# Side-chain replacements in a minibinder against a THUMP domain-containing protein

The target is a THUMP domain-containing protein from Nitrospirota, and the sequence studied may be a single domain of it. The binding site combines a largely hydrophobic loop with stretches of helix, strand and loop rich in charged residues.

Target sequence: METMLDSWNILATAKERDQRHLVRLLKRFGDFRWTRFLGVLIGRVEDHEAFFAQLQRHEEDEPGFLHPLAKLVPIEQTFAFTVDTFPVRLKEAVLGYAERIDSGSFYVRIERRGGAGEIHSQQLEQELDRTVCDALRARGETPSVDFKNPDLIVAVETIGEECGIGVLPRALRMRYPFVRVP

Starting minibinder, 63 residues: MSEVYNLLFDEDGTPTDEQLRYLKLIIAAYKKDNPEYGRDAFGKISLEEVPKYYAQVKAEENQ

The two are predicted to dock like this:
């Protein structure tokens, strides 16, 4: 039987005192489990938008329903890495999203878990933003980096030696405030 | 994995006041070792690291 780590498409985080409450809540909607990191869950749902809409409807019907939840990140792909391979593997994957940015605004956000500080996430974020801009400008596009209210956030979430990547369009973030990066 | 969670939570899943106090102290200790994580230190602590920080916090209280 394969583990959930090989097929996850949601990362969720809990508030400090609500960790077990969050996993009980989310298991009503999909296949969710703890990771080895405090307050961090992964799971699989059949459809991201339907899942977010269900959560939003529950919160509207019963304010406080989502109290245990700190954030949700939809994940489109995962890959395994080592500290040495991560920058190259991540650059390749992030460049795959260039066509979804085109001439819009964006930035790359890395949430790193594990690896004892061996990867400089802020520096890598800046390098990836530049790499994506250079690739798009070479194609005649006019992208921009915007950290406040971009058209798209490329969210990168690691769990030890696994990396998940998803995208957070402005419309999704505005409709579902719990879908976010810090 | 479940054994580490028993340090931080009752079997019912809610931390006692004492368990929550220790969790906050563990987070603070982790943040000192890993200042690059800043405010988000909670989600960066692995279950394997919890016993180390728990012991560290207990030792500091007994000084």
């Amino acid at each position: 039987m394969e583990t959930m780590l090989d097929s996850w498409n949601i990362l969720a985080t809990a508030k400090e005192r609500d960790q077990r409450h969050l996993v009980r809540l989310l298991k009503r909607f999909g296949d969710f489990r703890w990771t080895r990191f405090l307050g961090v869950l992964i799971g699989r749902v059949e459809d991201h938008e339907a899942f977010f809409a269900q959560l939003q409807r529950h919160e509207e019907d019963e304010p406080g329903f989502l109290h245990p939840l700190a954030k949700l990140v939809p994940i489109e792909q995962t890959f395994a890495f080592t500290v040495d391979t991560f920058p190259v593997r991540l650059k390749e994957a992030v460049l795959g999203y260039a066509e979804r940015i085109d001439s819009g605004s964006f930035y790359v956000r890395i949430e790193r878990r594990g690896g004892a500080g061996e990867i400089h996430s802020q520096q890598l974020e800046q390098e990836l933003d530049r790499t994506v801009c250079d690739a798009l400008r070479a194609r005649g596009e006019t992208p921009s980096v915007d950290f406040k209210n971009p058209d798209l956030i490329v969210a990168v979430e690691t769990i030890g030696e696994e990396c998940g990547i998803g995208v957070l369009p402005r419309a999704l973030r505005m409709r579902y405030p719990f879908v976010r990066v810090p | 994995m479940s054994e580490v969670y028993n340090l931080l939570f009752d079997e019912d899943g809610t931390p006692t006041d004492e368990q929550l106090r220790y969790l906050k102290l563990i987070i603070a200790a982790y943040k000192k070792d890993n200042p690059e994580y800043g405010r988000d230190a909670f989600g960066k602590i692995s279950l394997e690291e919890v016993p180390k920080y728990y012991a560290q916090v207990k030792a500091e209280e007994n000084q």

The structures, like every gain, loss or neutral effect described here, are computational estimates rather than measurements. Each candidate is made from and compared with the baseline, the best design up to that point.

## 1. Candidate I45E, S46G

With the loop replacements I45E and S46G, the modelled interface deteriorates sharply. In the baseline, I45 lies against target L38 and forms a backbone-to-backbone hydrogen bond with it, while S46 rests on target F37. The candidate cannot be placed reliably on the target. A charge beside leucine and a more flexible backbone are both plausible causes.

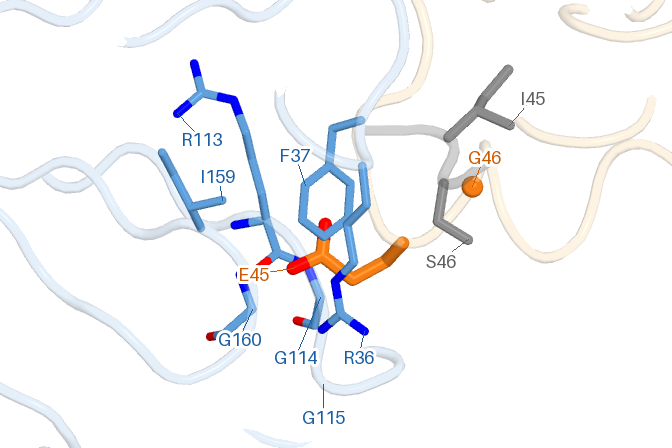
I45E and S46G are overlaid on the earlier pose near target R36 and F37, with old side chains gray, new ones orange and target residues blue. These views use one predicted model apiece and draw its polar contacts as dashes; a bond that most other predictions lack is treated as absent in the text.

## 2. Candidate N6Y, L23K

Combining N6Y in helix 1 with L23K in helix 2 decreases predicted affinity. N6 only grazes target R20, and tyrosine finds no lasting partner. Lysine exchanges the packing of L23 on target E16 for a hydrogen bond to that residue's backbone. Binder Y5 and F9 also lose packing, which the new polar contact may not repay.

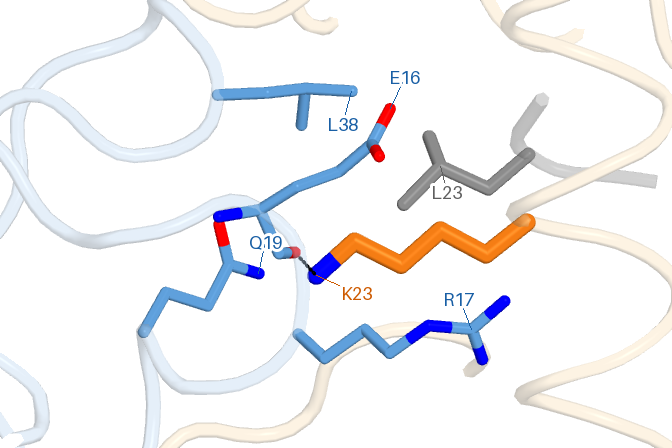
L23K is shown with target E16, R17, Q19 and L38.

## 3. Candidate I45V

The loop replacement I45V leaves predicted affinity essentially unchanged. Valine keeps both the backbone hydrogen bond and the packing with target L38, although binder L8 loses touch with that residue. A smaller branched, nonpolar side chain apparently suffices, but the baseline retains isoleucine.

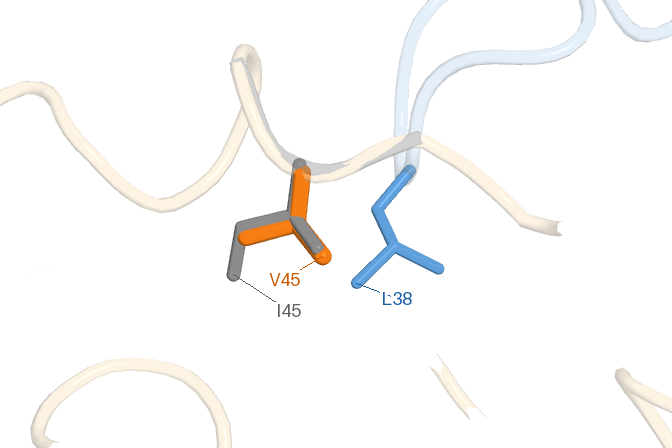
I45V is shown beside target L38.

## 4. Candidate G13Q, I27N

The pairing of G13Q, in the first loop, with I27N, in helix 2, underperforms badly in silico. Position 13, previously in faint contact, gains a backbone hydrogen bond to target R20. Position 27 trades packing on target E16 for a hydrogen bond, while binder K24 loses its salt bridge there. Lost nonpolar contact or a less pliable loop could be responsible.

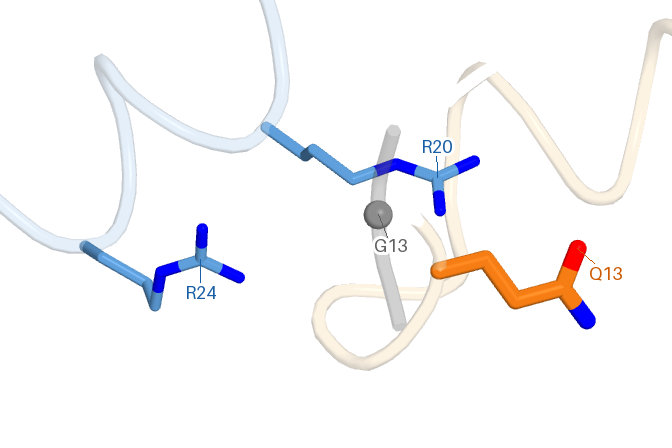
G13Q is shown with target R20 and R24.

## 5. Candidate K24R, Y37I

Predicted affinity increases with K24R in helix 2 and Y37I in the second loop. Arginine preserves the salt bridge to target E16, and isoleucine gives up the tyrosine's marginal contact with target R112 and G114. Binder F9 gains packing on target R20, but Y5 and L8 leave target L38. The contacts offer no clear explanation. Both replacements enter the baseline.

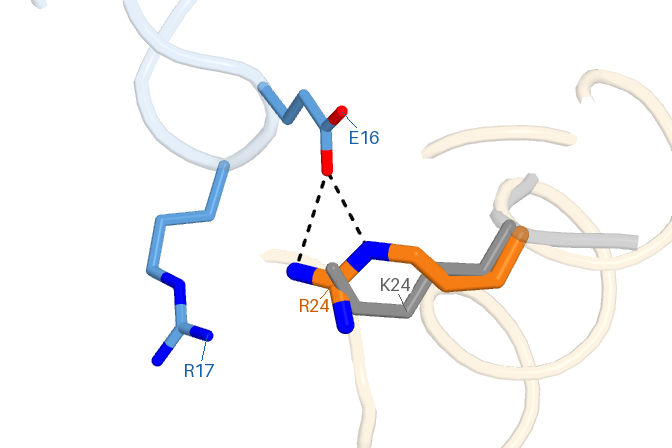
K24R is shown with target E16 and R17.

## 6. Candidate T14K, D40E

Together, the loop replacements T14K and D40E are computed to be strongly unfavorable. T14 hydrogen-bonds to target H21, whereas lysine merely brushes target R17. D40 skims target P182, and the longer glutamate packs on it but brings its negative charge close to target E111. The missing bond and the repulsion may both contribute.

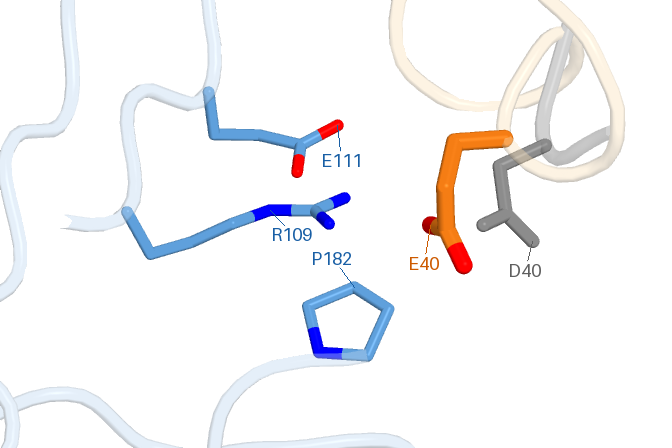
D40E is shown with target R109, E111 and P182.

## 7. Candidate D40F, G43S

D40F and G43S, both in the second loop, improve the modelled interface. Phenylalanine makes no persistent target contact, though it removes an acid from the vicinity of target E111. Serine hydrogen-bonds to target R113, which glycine hardly reached, and binder Y5 gains contacts with target Q19, L38 and G39. This comparison cannot divide the credit, and both replacements are carried forward.

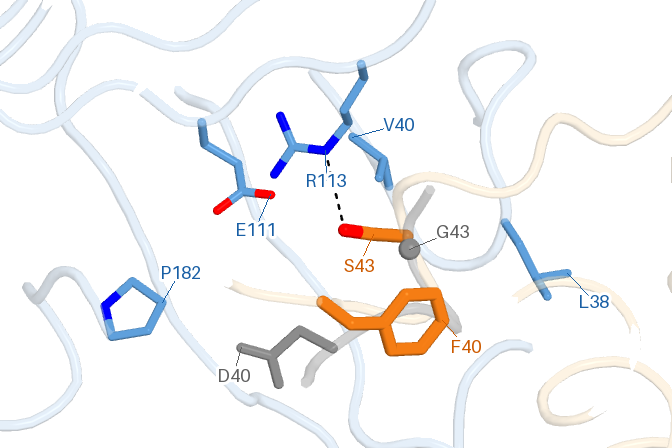
G43S and D40F are shown with target L38, V40, E111, R113 and P182.

## 8. Candidate L20V, K44V

A large decrease in predicted affinity follows L20V in helix 2 and K44V in the second loop. At position 20, valine still packs on target R17. At position 44, it can replace neither the lysine's salt bridge with target E111 nor its hydrogen bond to the backbone of target R112. These losses are the likelier cause, though neither replacement is tested alone.

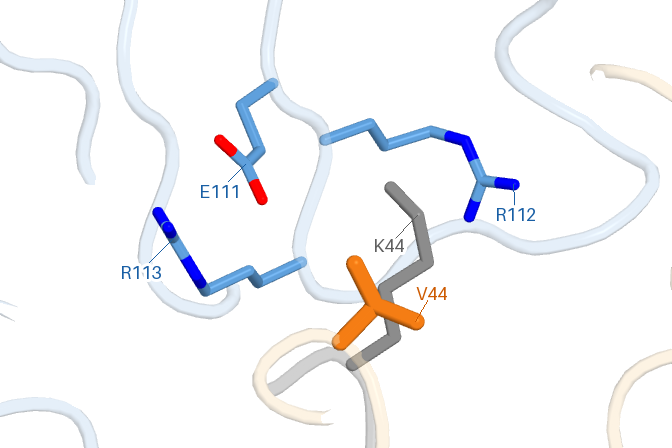
K44V is shown with target E111, R112 and R113.

## 9. Candidate I27M

On its own, I27M in helix 2 underperforms in silico. Isoleucine packs against target E16, whereas methionine scarcely touches it. Since both are hydrophobic, shape probably matters: the compact, β-branched side chain seems to suit the glutamate's aliphatic stem better than a flexible one.

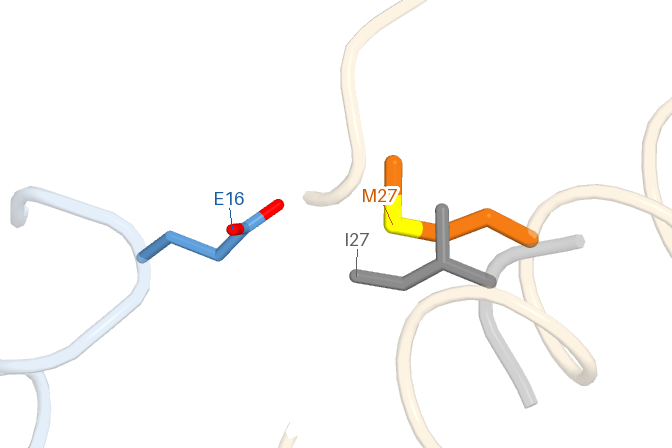
I27M is shown beside target E16.

## 10. Candidate E48D

E48D, in helix 3, is computed to be about neutral. Neither acid holds a contact with the target, so shortening the side chain has little to disturb. The baseline keeps glutamate.

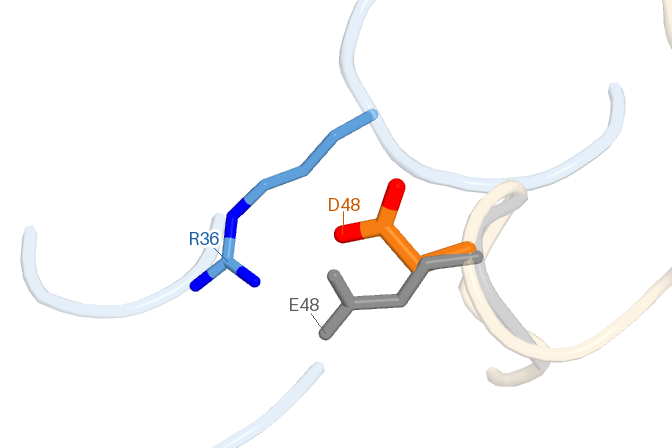
E48D is shown with target R36.

## 11. Candidate D10N, P15T

The modelled interface deteriorates with D10N and P15T, both in the first loop. Position 10 loses its backbone hydrogen bond to target R20. Threonine keeps the proline's packing on target R17 and adds hydrogen bonds to target R17 and D18. These additions may fail to offset the loss of proline's rigidity, or of the packing of binder F9 and L20 on target R17.

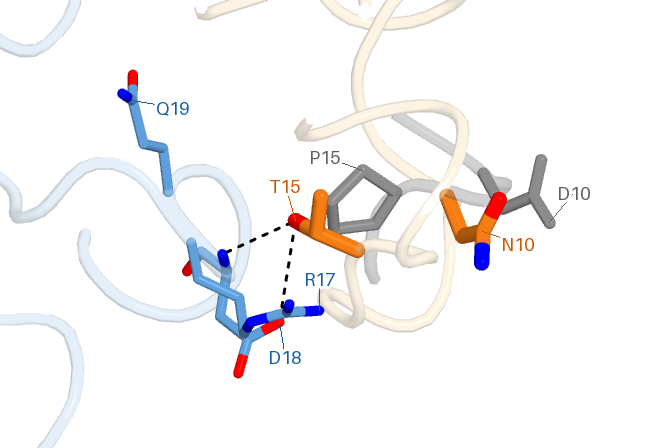
P15T and D10N are shown with target R17, D18 and Q19.

## 12. Candidate I27L, S43L

I27L in helix 2 and S43L in the second loop prove highly unfavorable in the computation. Like methionine, leucine at position 27 makes only glancing contact with target E16. Leucine at position 43 packs on target T13, G39 and V40, but its only hydrogen bond to target R113 comes from the backbone. The added bulk may displace the loop, as binder R39 loses its packing on target R109.

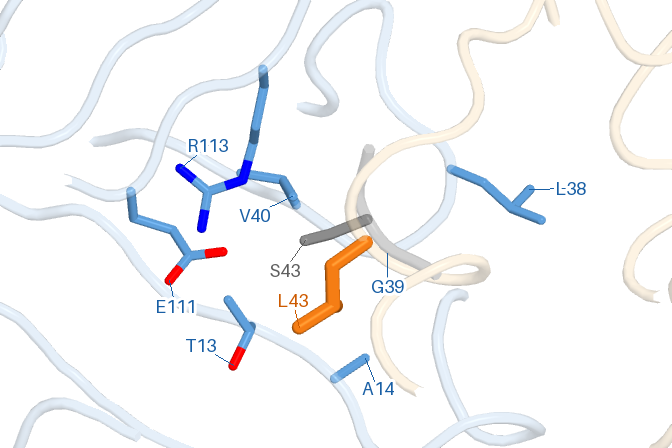
S43L is shown among target T13, G39, V40 and R113.

## 13. Candidate S43G

Reverting the loop with S43G decreases predicted affinity steeply. The hydrogen bond to target R113 disappears, and binder Y5 loses its contacts with target Q19 and G39. This single replacement isolates the value of serine in the current baseline, which probably comes from its hydroxyl and a less mobile backbone.

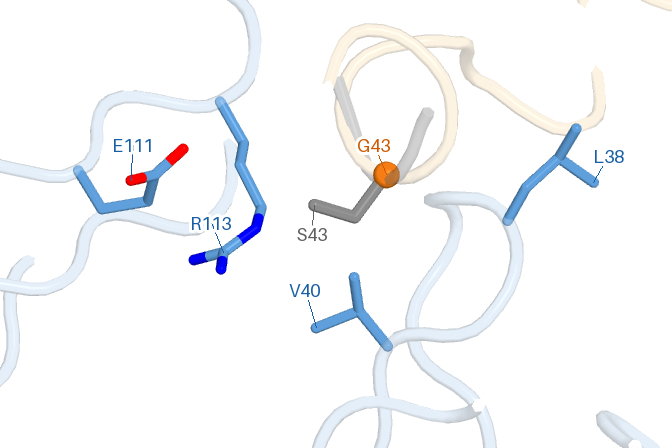
S43G is shown with target L38, V40, E111 and R113.

## 14. Candidate R24P

R24P, in helix 2, outperforms the baseline in silico. The salt bridge with target E16 is lost, and proline forms no stable contact of its own. Elsewhere, binder Y5 loses its packing, F9 settles on target L38, and T14 engages target R20 and W34. Because proline tends to bend helices, the benefit may come indirectly from repositioning the binder's N-terminal portion. The replacement joins the baseline.

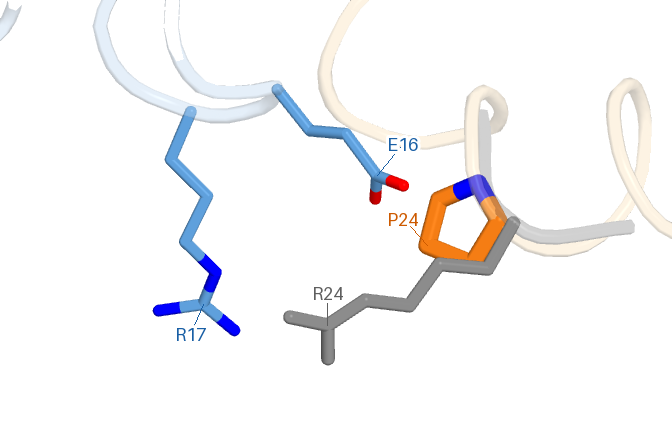
R24P is shown with target E16 and R17.

## 15. Candidate L23Q, S43L

With L23Q in helix 2 and S43L in the second loop, the modelled interface deteriorates greatly. Glutamine abandons packing on target E16 for hydrogen bonds to target R17 and Q19 and contact with target L38. Leucine again packs on target T13, G39 and V40, now with no bond to target R113, and binder R39 loses its hold on target R109 and I110. Both S43L candidates fare poorly, which casts suspicion on that replacement without isolating it.

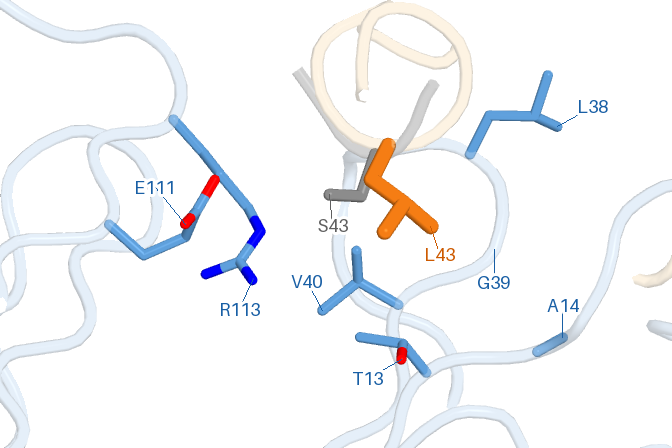
S43L is shown with target T13, A14, G39, V40 and R113.

## What the target wants from a binder

The best design is candidate 14, which carries K24P, Y37I, D40F and G43S relative to the start. It far outperforms the starting design in silico, and its interface is predicted with confidence.

Final sequence: MSEVYNLLFDEDGTPTDEQLRYLPLIIAAYKKDNPEIGRFAFSKISLEEVPKYYAQVKAEENQ

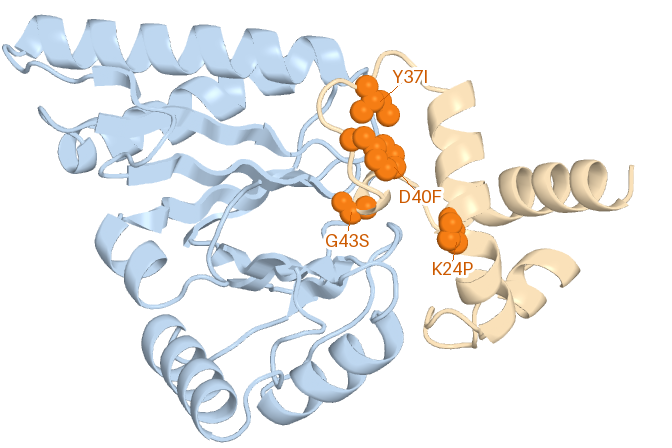
The final complex is shown with the target pale blue, the binder pale orange and side chains that differ from the start as orange spheres.

The predictions favor an interface built on binder residues 42 to 47. Aromatic F42 lies across target A14, K15, E16, Q19, L38 and G39. Position 43 suits a small polar serine that bonds to target R113, and position 44 a lysine that pairs with target E111. Isoleucine or valine at 45 and leucine at 47 supply nonpolar packing and backbone hydrogen bonds to target L38 and R36, respectively. Nearby, binder R39 forms a salt bridge with target E125, although this position is never varied.

Across the rest of the site, the models favor L23 and β-branched I27 against target E16, with T14 and P15 against target R20 and W34. Proline at 24 is preferred to a salt-bridging arginine, at least in this scaffold.

The predictions argue against glycine at 43 and methionine at 27. On the weaker evidence of paired replacements, they also discourage bulk at 43, glutamate at 40 or 45, removal of the charge at 44, and trading the packing at 23 or 27 for hydrogen bonds.